Student: The target is a transposase: MSKRHILKEVNAKSMCGMEIVVEQIFENIFEKNLASSEIQQNWLPLSKIVISDKVINLDQDNSFAHPRTGKVFKVLNS

The starting nanobody is: DVQLQASGGGSVQAGGSLRLSCVASQNIFIFEGIGWYRQVPGSQRERVALIINGLFLIAGSVEGRFTISRDNAKNSIYLQMNNLKPEDSAVYYCRAKRGGDYWGQGTQVTVSS

Predicted starting complex, target first:
Amino acid sequence: MSKRHILKEVNAKSMCGMEIVVEQIFENIFEKNLASSEIQQNWLPLSKIVISDKVINLDQDNSFAHPRTGKVFKVLNS
Amino acid sequence: DVQLQASGGGSVQAGGSLRLSCVASQNIFIFEGIGWYRQVPGSQRERVALIINGLFLIAGSVEGRFTISRDNAKNSIYLQMNNLKPEDSAVYYCRAKRGGDYWGQGTQVTVSS
Repeated sequence: MSKRHILKEVNAKSMCGMEIVVEQIFENIFEKNLASSEIQQNWLPLSKIVISDKVINLDQDNSFAHPRTGKVFKVLNS
Repeated sequence: DVQLQASGGGSVQAGGSLRLSCVASQNIFIFEGIGWYRQVPGSQRERVALIINGLFLIAGSVEGRFTISRDNAKNSIYLQMNNLKPEDSAVYYCRAKRGGDYWGQGTQVTVSS
């Protein structure tokens, strides 16, 4: 079962309150529901975002340094 | 010095399918990223698919309908578009990045209701 990935826009916020939109990578997981025999599709966020066609890893607190400016942002709602 | 040639566009009825092809003049393995964008007149180009770091990424808005694939032996990437809707009508461009950006010529996709 190959895993699929999508990009979804998410908000990120700096310490000074500046907000930007970045694309986070989500991974598709197929889970078999034994009670219904249906395969259920879920999308789980990875600790990875894409900025300017670069994949950037998020730290354990969902933060990253912007690759152009070095300014630190935290992805919201994770 | 990199050249990209996109093809496969055309007119289809809603619910139909099309497969776009993009052939690169160099081995596509050298690119930091390669993928597909689309543009409706008067709007900015929108990314619909990207291959980067071995990941095959699809925009959430077309998930389940579009698939991106790669054939390294043919220096090609493909965009399989299924269950097409009128809002998918656009000029589709392939794009590769290696330091700078390289764009193919667009191929028109028109989906009638």

All structures and shifts in binding here are computed predictions, unconfirmed by measurement.

The binder's Ile52 rests against target Asp53, Lys54 and Val55. Does I52W reduce affinity?

Tutor: Yes, predicted affinity decreases. No reliable pose emerges, perhaps because tryptophan is too bulky here. The starting design remains the parent, the one we build on.

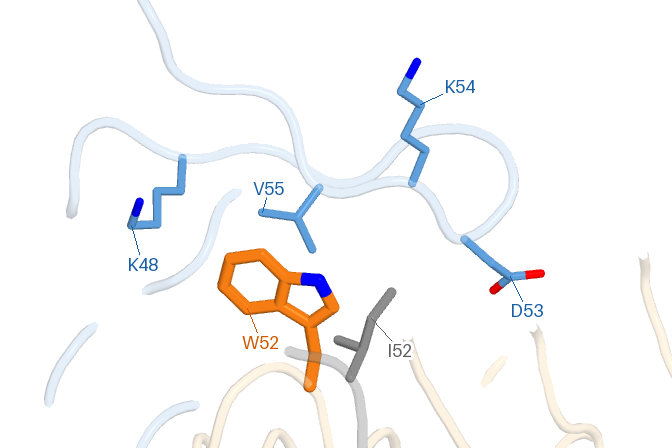
I52W beside target Asp53, Lys54 and Val55, with the old side chain gray, the new one orange and target residues blue. Each close-up shows one of several predicted models, with close polar atoms joined by dashes; the text counts only contacts that most of the models share.

Student: I52K/L55G/I58P also replaces the binder's Leu55, which grazes target His5 and Ile25, and Ile58, whose backbone hydrogen-bonds to those of target His5 and Leu7. Is it worse at binding than the parent?

Tutor: Yes, it is predicted to be far worse, with no dependable pose. Proline lacks a backbone NH and could disrupt that pairing, though no single change can be blamed.

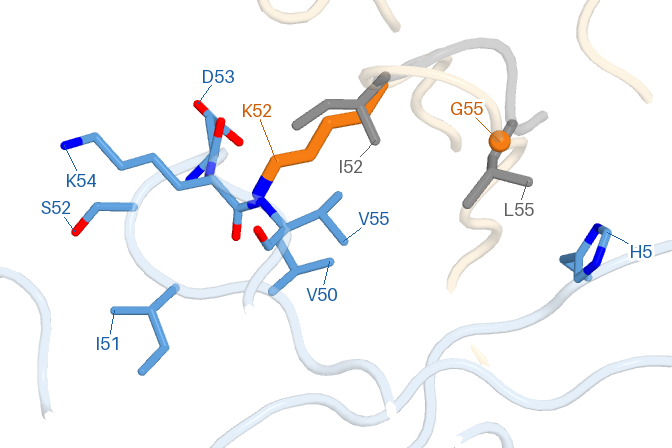
I52K/L55G laid onto the parent's pose, near target His5, Asp53 and Val55.

Student: Is the interaction likely to be reinforced by L55W, at that lightly touching leucine?

Tutor: Yes, the prediction is a stronger interaction, and this becomes the parent. Tryptophan lies against target His5, Ile25, Leu46 and Lys48. Its broad ring probably covers nonpolar surface that leucine hardly reaches.

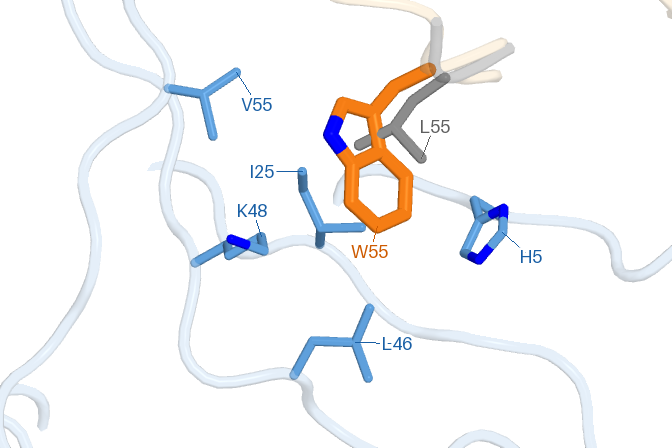
L55W with target His5, Ile25, Leu46 and Lys48.

Student: Back at the binder's Ile52, against target Asp53, Lys54 and Val55, does I52R reduce affinity?

Tutor: Yes, computed affinity falls sharply, and the binder's placement is uncertain. Despite the nearby aspartate, a long, charged side chain seems a poor substitute for a compact hydrophobic one.

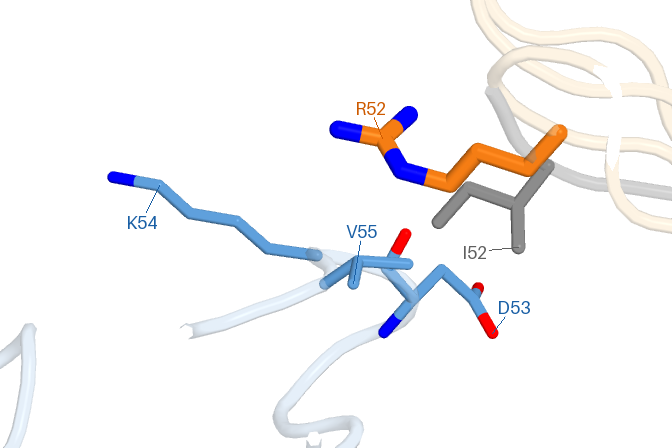
I52R with target Asp53, Lys54 and Val55.

Student: W55E replaces the ring lying on target His5, Ile25, Leu46 and Lys48. Is this variant worse than the parent?

Tutor: Yes, predicted binding is far worse, without a trustworthy pose. Glutamate might pair with that lysine, but its charge probably suits the isoleucine and leucine badly.

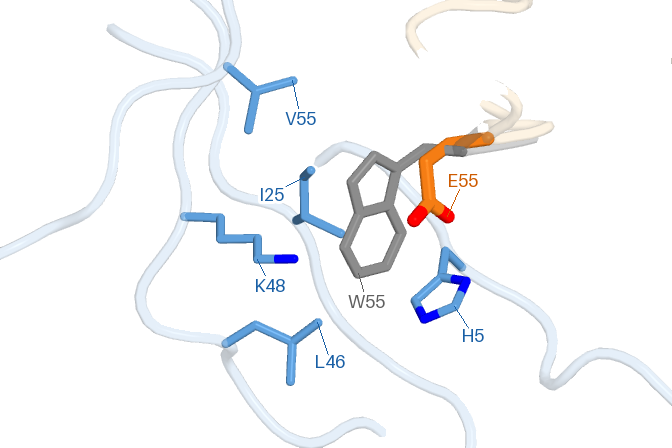
W55E with target His5, Ile25, Leu46 and Lys48.

Student: The binder's Gly33, in CDR1, has no lasting target contact. Is G33S likely to reinforce the interaction?

Tutor: Yes, it is expected to, and the change is kept. Serine touches and hydrogen-bonds to target Asp53, apparently outweighing the loss of the salt bridge between that aspartate and binder Arg47.

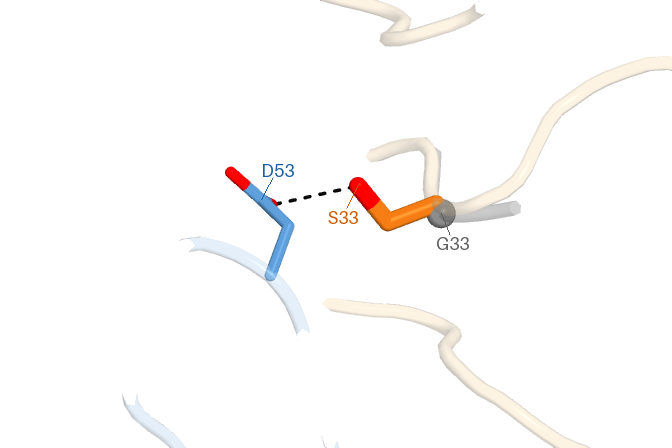
G33S with target Asp53.

Student: The binder's Asn53 leans on target Val55. Does N53A reduce affinity?

Tutor: No, predicted affinity seems steady. Alanine only brushes the valine, suggesting that this contact contributes little. The parent keeps its asparagine.

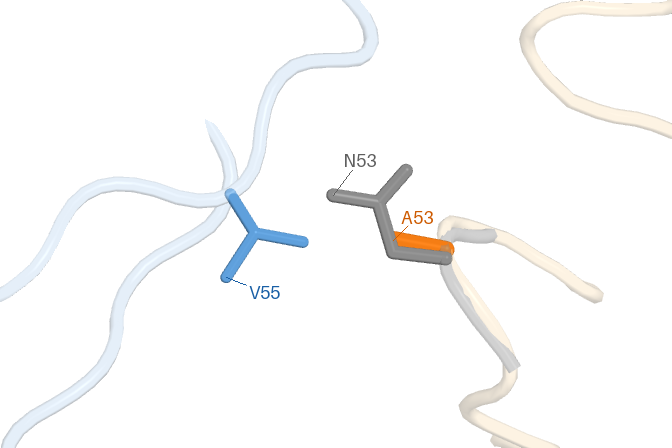
N53A with target Val55.

Student: W55L restores leucine in place of the ring against target His5, Ile25, Leu46 and Lys48. Is that worse than the parent?

Tutor: Yes, modelled binding is worse. Leucine merely skims target His5 and Ile25, while target Asp53 regains its bridge to binder Arg47 but loses contact with binder Lys97. The ring's wider coverage seems to matter, and tryptophan stays.

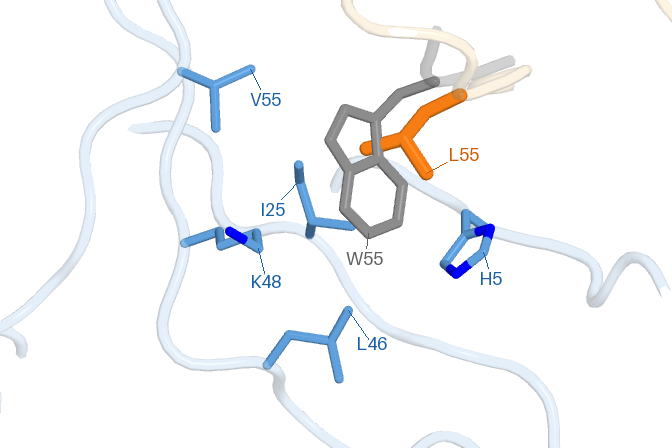
W55L with target His5, Ile25, Leu46 and Lys48.

Student: The binder's Ile34 makes no consistent target contact. Is I34L likely to reinforce the interaction?

Tutor: No, the prediction leaves it about as is. Leucine makes no regular contact either, which may be why. The parent is unchanged.

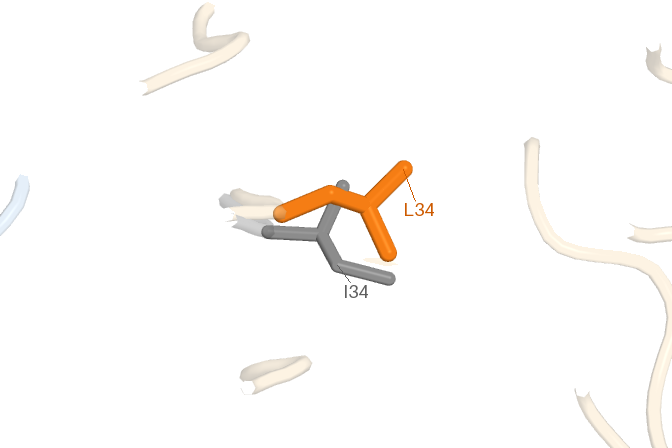
I34L, with no target residue near enough to show.

Student: I34L/I52V/I58M combines that change with others at binder Ile52, on target Asp53, Lys54 and Val55, and binder Ile58, backbone-paired with target His5 and Leu7. Does it reduce affinity?

Tutor: No, predicted affinity increases, making this the parent. Of those neighbours, valine retains only target Val55, while methionine preserves the backbone pairing. Binder Arg47 bridges to target Asp53 again, and binder Lys97 hydrogen-bonds to the backbone of target Ser52, although binder Gly60 loses its backbone bond to target Leu7. The smaller valine may let the surfaces settle together, but its effect is not isolated.

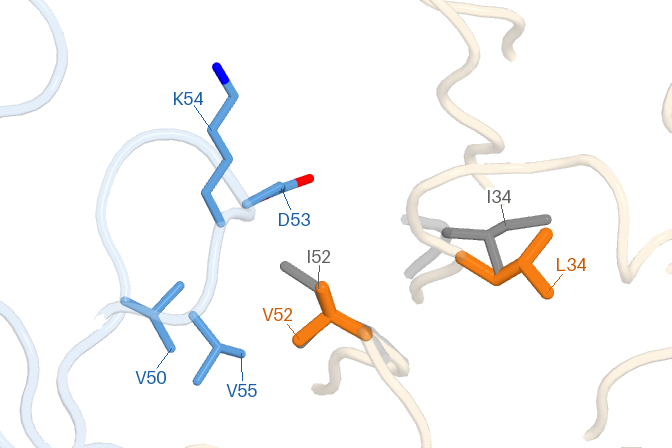
I34L/I52V with target Val50, Asp53, Lys54 and Val55.

Student: The binder's Ser33 bonds to target Asp53, its Val52 meets target Val55, and its Leu57 sits on target Leu7 and Ile25. Is S33T/V52L/L57W worse than the parent?

Tutor: Yes, far worse in predicted binding, with no convincing pose. Each side chain grows, so crowding is plausible, but the responsible change is unclear.

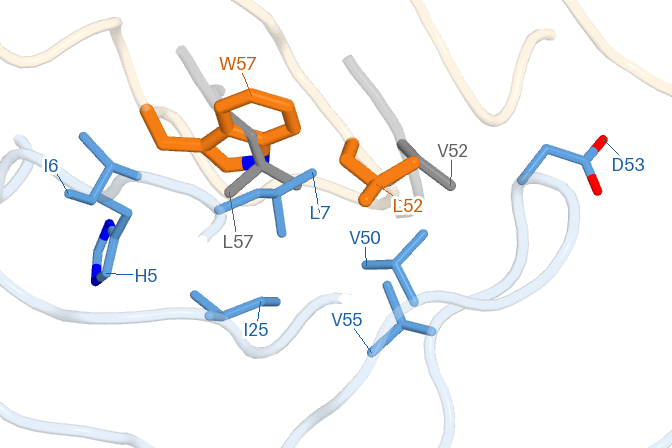
V52L/L57W with target Leu7, Ile25 and Val55.

Student: Is L57D alone, replacing the leucine on target Leu7 and Ile25, likely to reinforce the interaction?

Tutor: No, it is predicted to undermine it severely, leaving the pose unresolved. Burying a carboxylate against those hydrophobic side chains is probably costly.

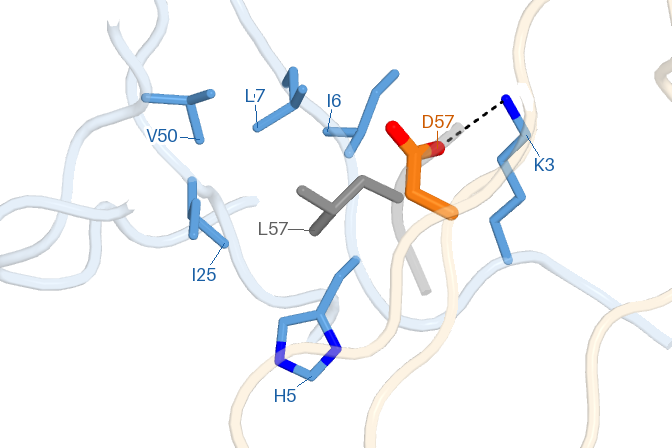
L57D with target His5, Leu7 and Ile25.

Student: The binder's Val52 touches target Val55. Does V52R reduce affinity?

Tutor: Yes, computed affinity drops steeply. Arginine leaves that valine to contact target Asp53 and hydrogen-bond to its backbone. Binder Leu57 gains contact with target His5, and binder Gly60 bonds to target Leu7 again. However, binder Ser33 no longer nestles against target Asp53, and binder Lys97 loses its bond to target Ser52. The new contacts apparently cannot repay the disturbed fit.

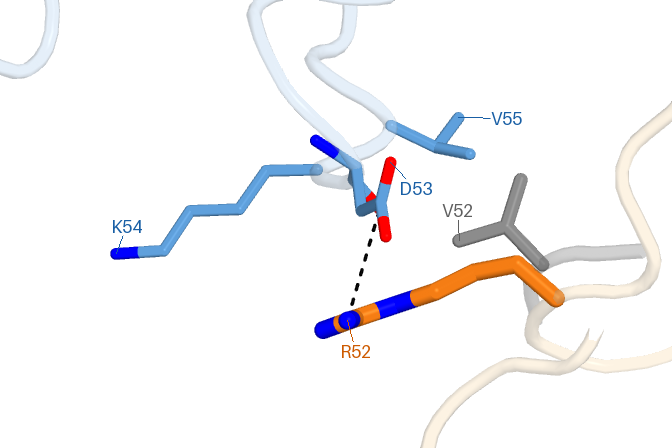
V52R with target Asp53, Lys54 and Val55.

Student: W55S removes the ring covering target His5, Ile25, Leu46 and Lys48. Is this variant worse than the parent?

Tutor: Yes, binding is expected to be much worse. Serine holds no stable target contact and is presumably too short and polar for this patch. Binder Leu57 picks up target His5, seemingly too little to compensate.

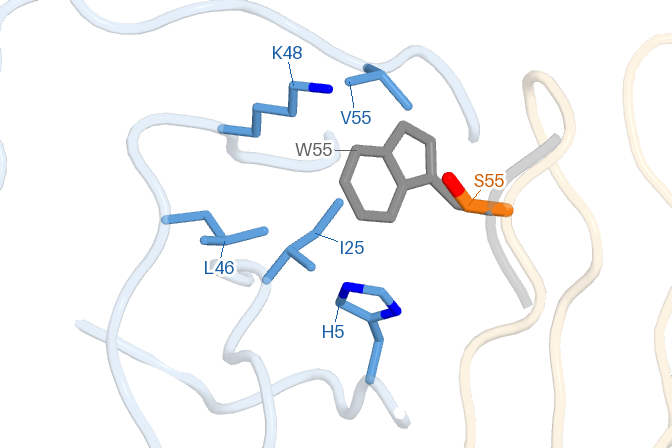
W55S with target His5, Ile25, Leu46 and Lys48.

Student: The binder's Phe56 grazes target His5, its Leu57 rests on target Leu7 and Ile25, and its Lys97 engages target Ser52 and Asp53. Is F56M/L57K/K97Y likely to reinforce the interaction?

Tutor: No, the modelled interaction is greatly undermined, and no clear pose results. Charge at binder position 57 is a suspect, as with L57D, but the other changes may contribute.

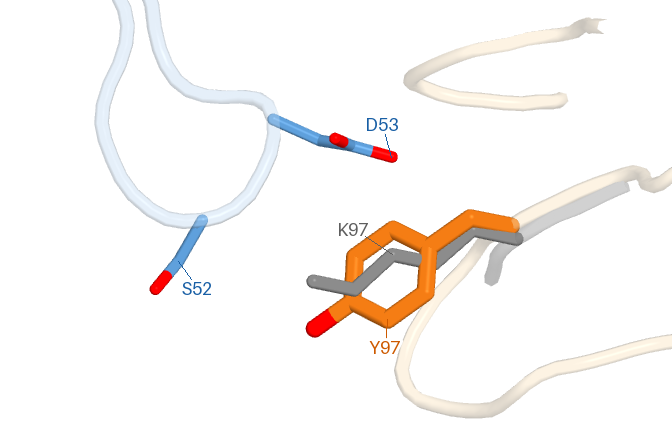
K97Y laid onto the parent's pose, near target Ser52 and Asp53.

Student: The binder's Ser33 touches and hydrogen-bonds to target Asp53. Does S33N reduce affinity?

Tutor: Yes, predicted affinity decreases. Asparagine still touches the aspartate but bonds to its backbone, and binder Lys97 loses its bond to target Ser52. Serine's shorter reach probably fits this polar network better.

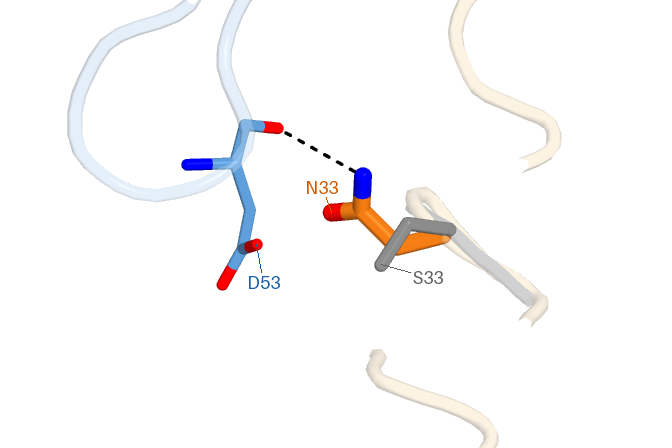
S33N with target Asp53.

Student: Which design comes out best?

Tutor: The one carrying G33S/I34L/I52V/L55W/I58M, predicted to bind far better than the start, with a confidently modelled interface: DVQLQASGGGSVQAGGSLRLSCVASQNIFIFESLGWYRQVPGSQRERVALIVNGWFLMAGSVEGRFTISRDNAKNSIYLQMNNLKPEDSAVYYCRAKRGGDYWGQGTQVTVSS

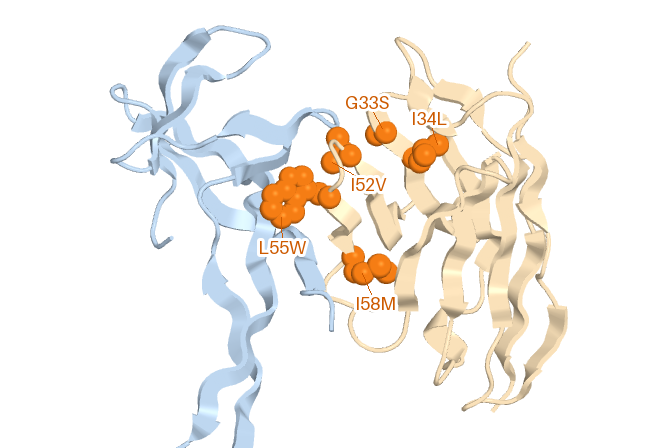
The whole final complex, with the target pale blue, the binder pale orange and side chains that differ from the start as orange spheres.

Student: What does this target want from a binder?

Tutor: The predictions favor a hydrophobic CDR2 against the target's strands. That means tryptophan at binder position 55, over target His5, Ile25, Leu46 and Lys48; leucine at 57, on target Leu7 and Ile25; and compact valine or isoleucine at 52, beside target Val55. Binder position 58 pairs with target His5 and Leu7 through its backbone, whether it holds isoleucine or methionine.

They also favor polar partners around target Asp53, notably a small serine at binder position 33. In the model, binder Arg47 and Arg95 form salt bridges to that aspartate, with binder Lys97 alongside. Binder Arg47 also pairs with target Glu23, and binder Glu63 with target Arg4, though no variant isolates these charged residues.

In the binder, the predictions argue against bulky or charged residues at 52, smaller replacements for tryptophan at 55, charge at 57 and asparagine at 33. Proline at 58 is suspect too, though it appears only alongside other changes.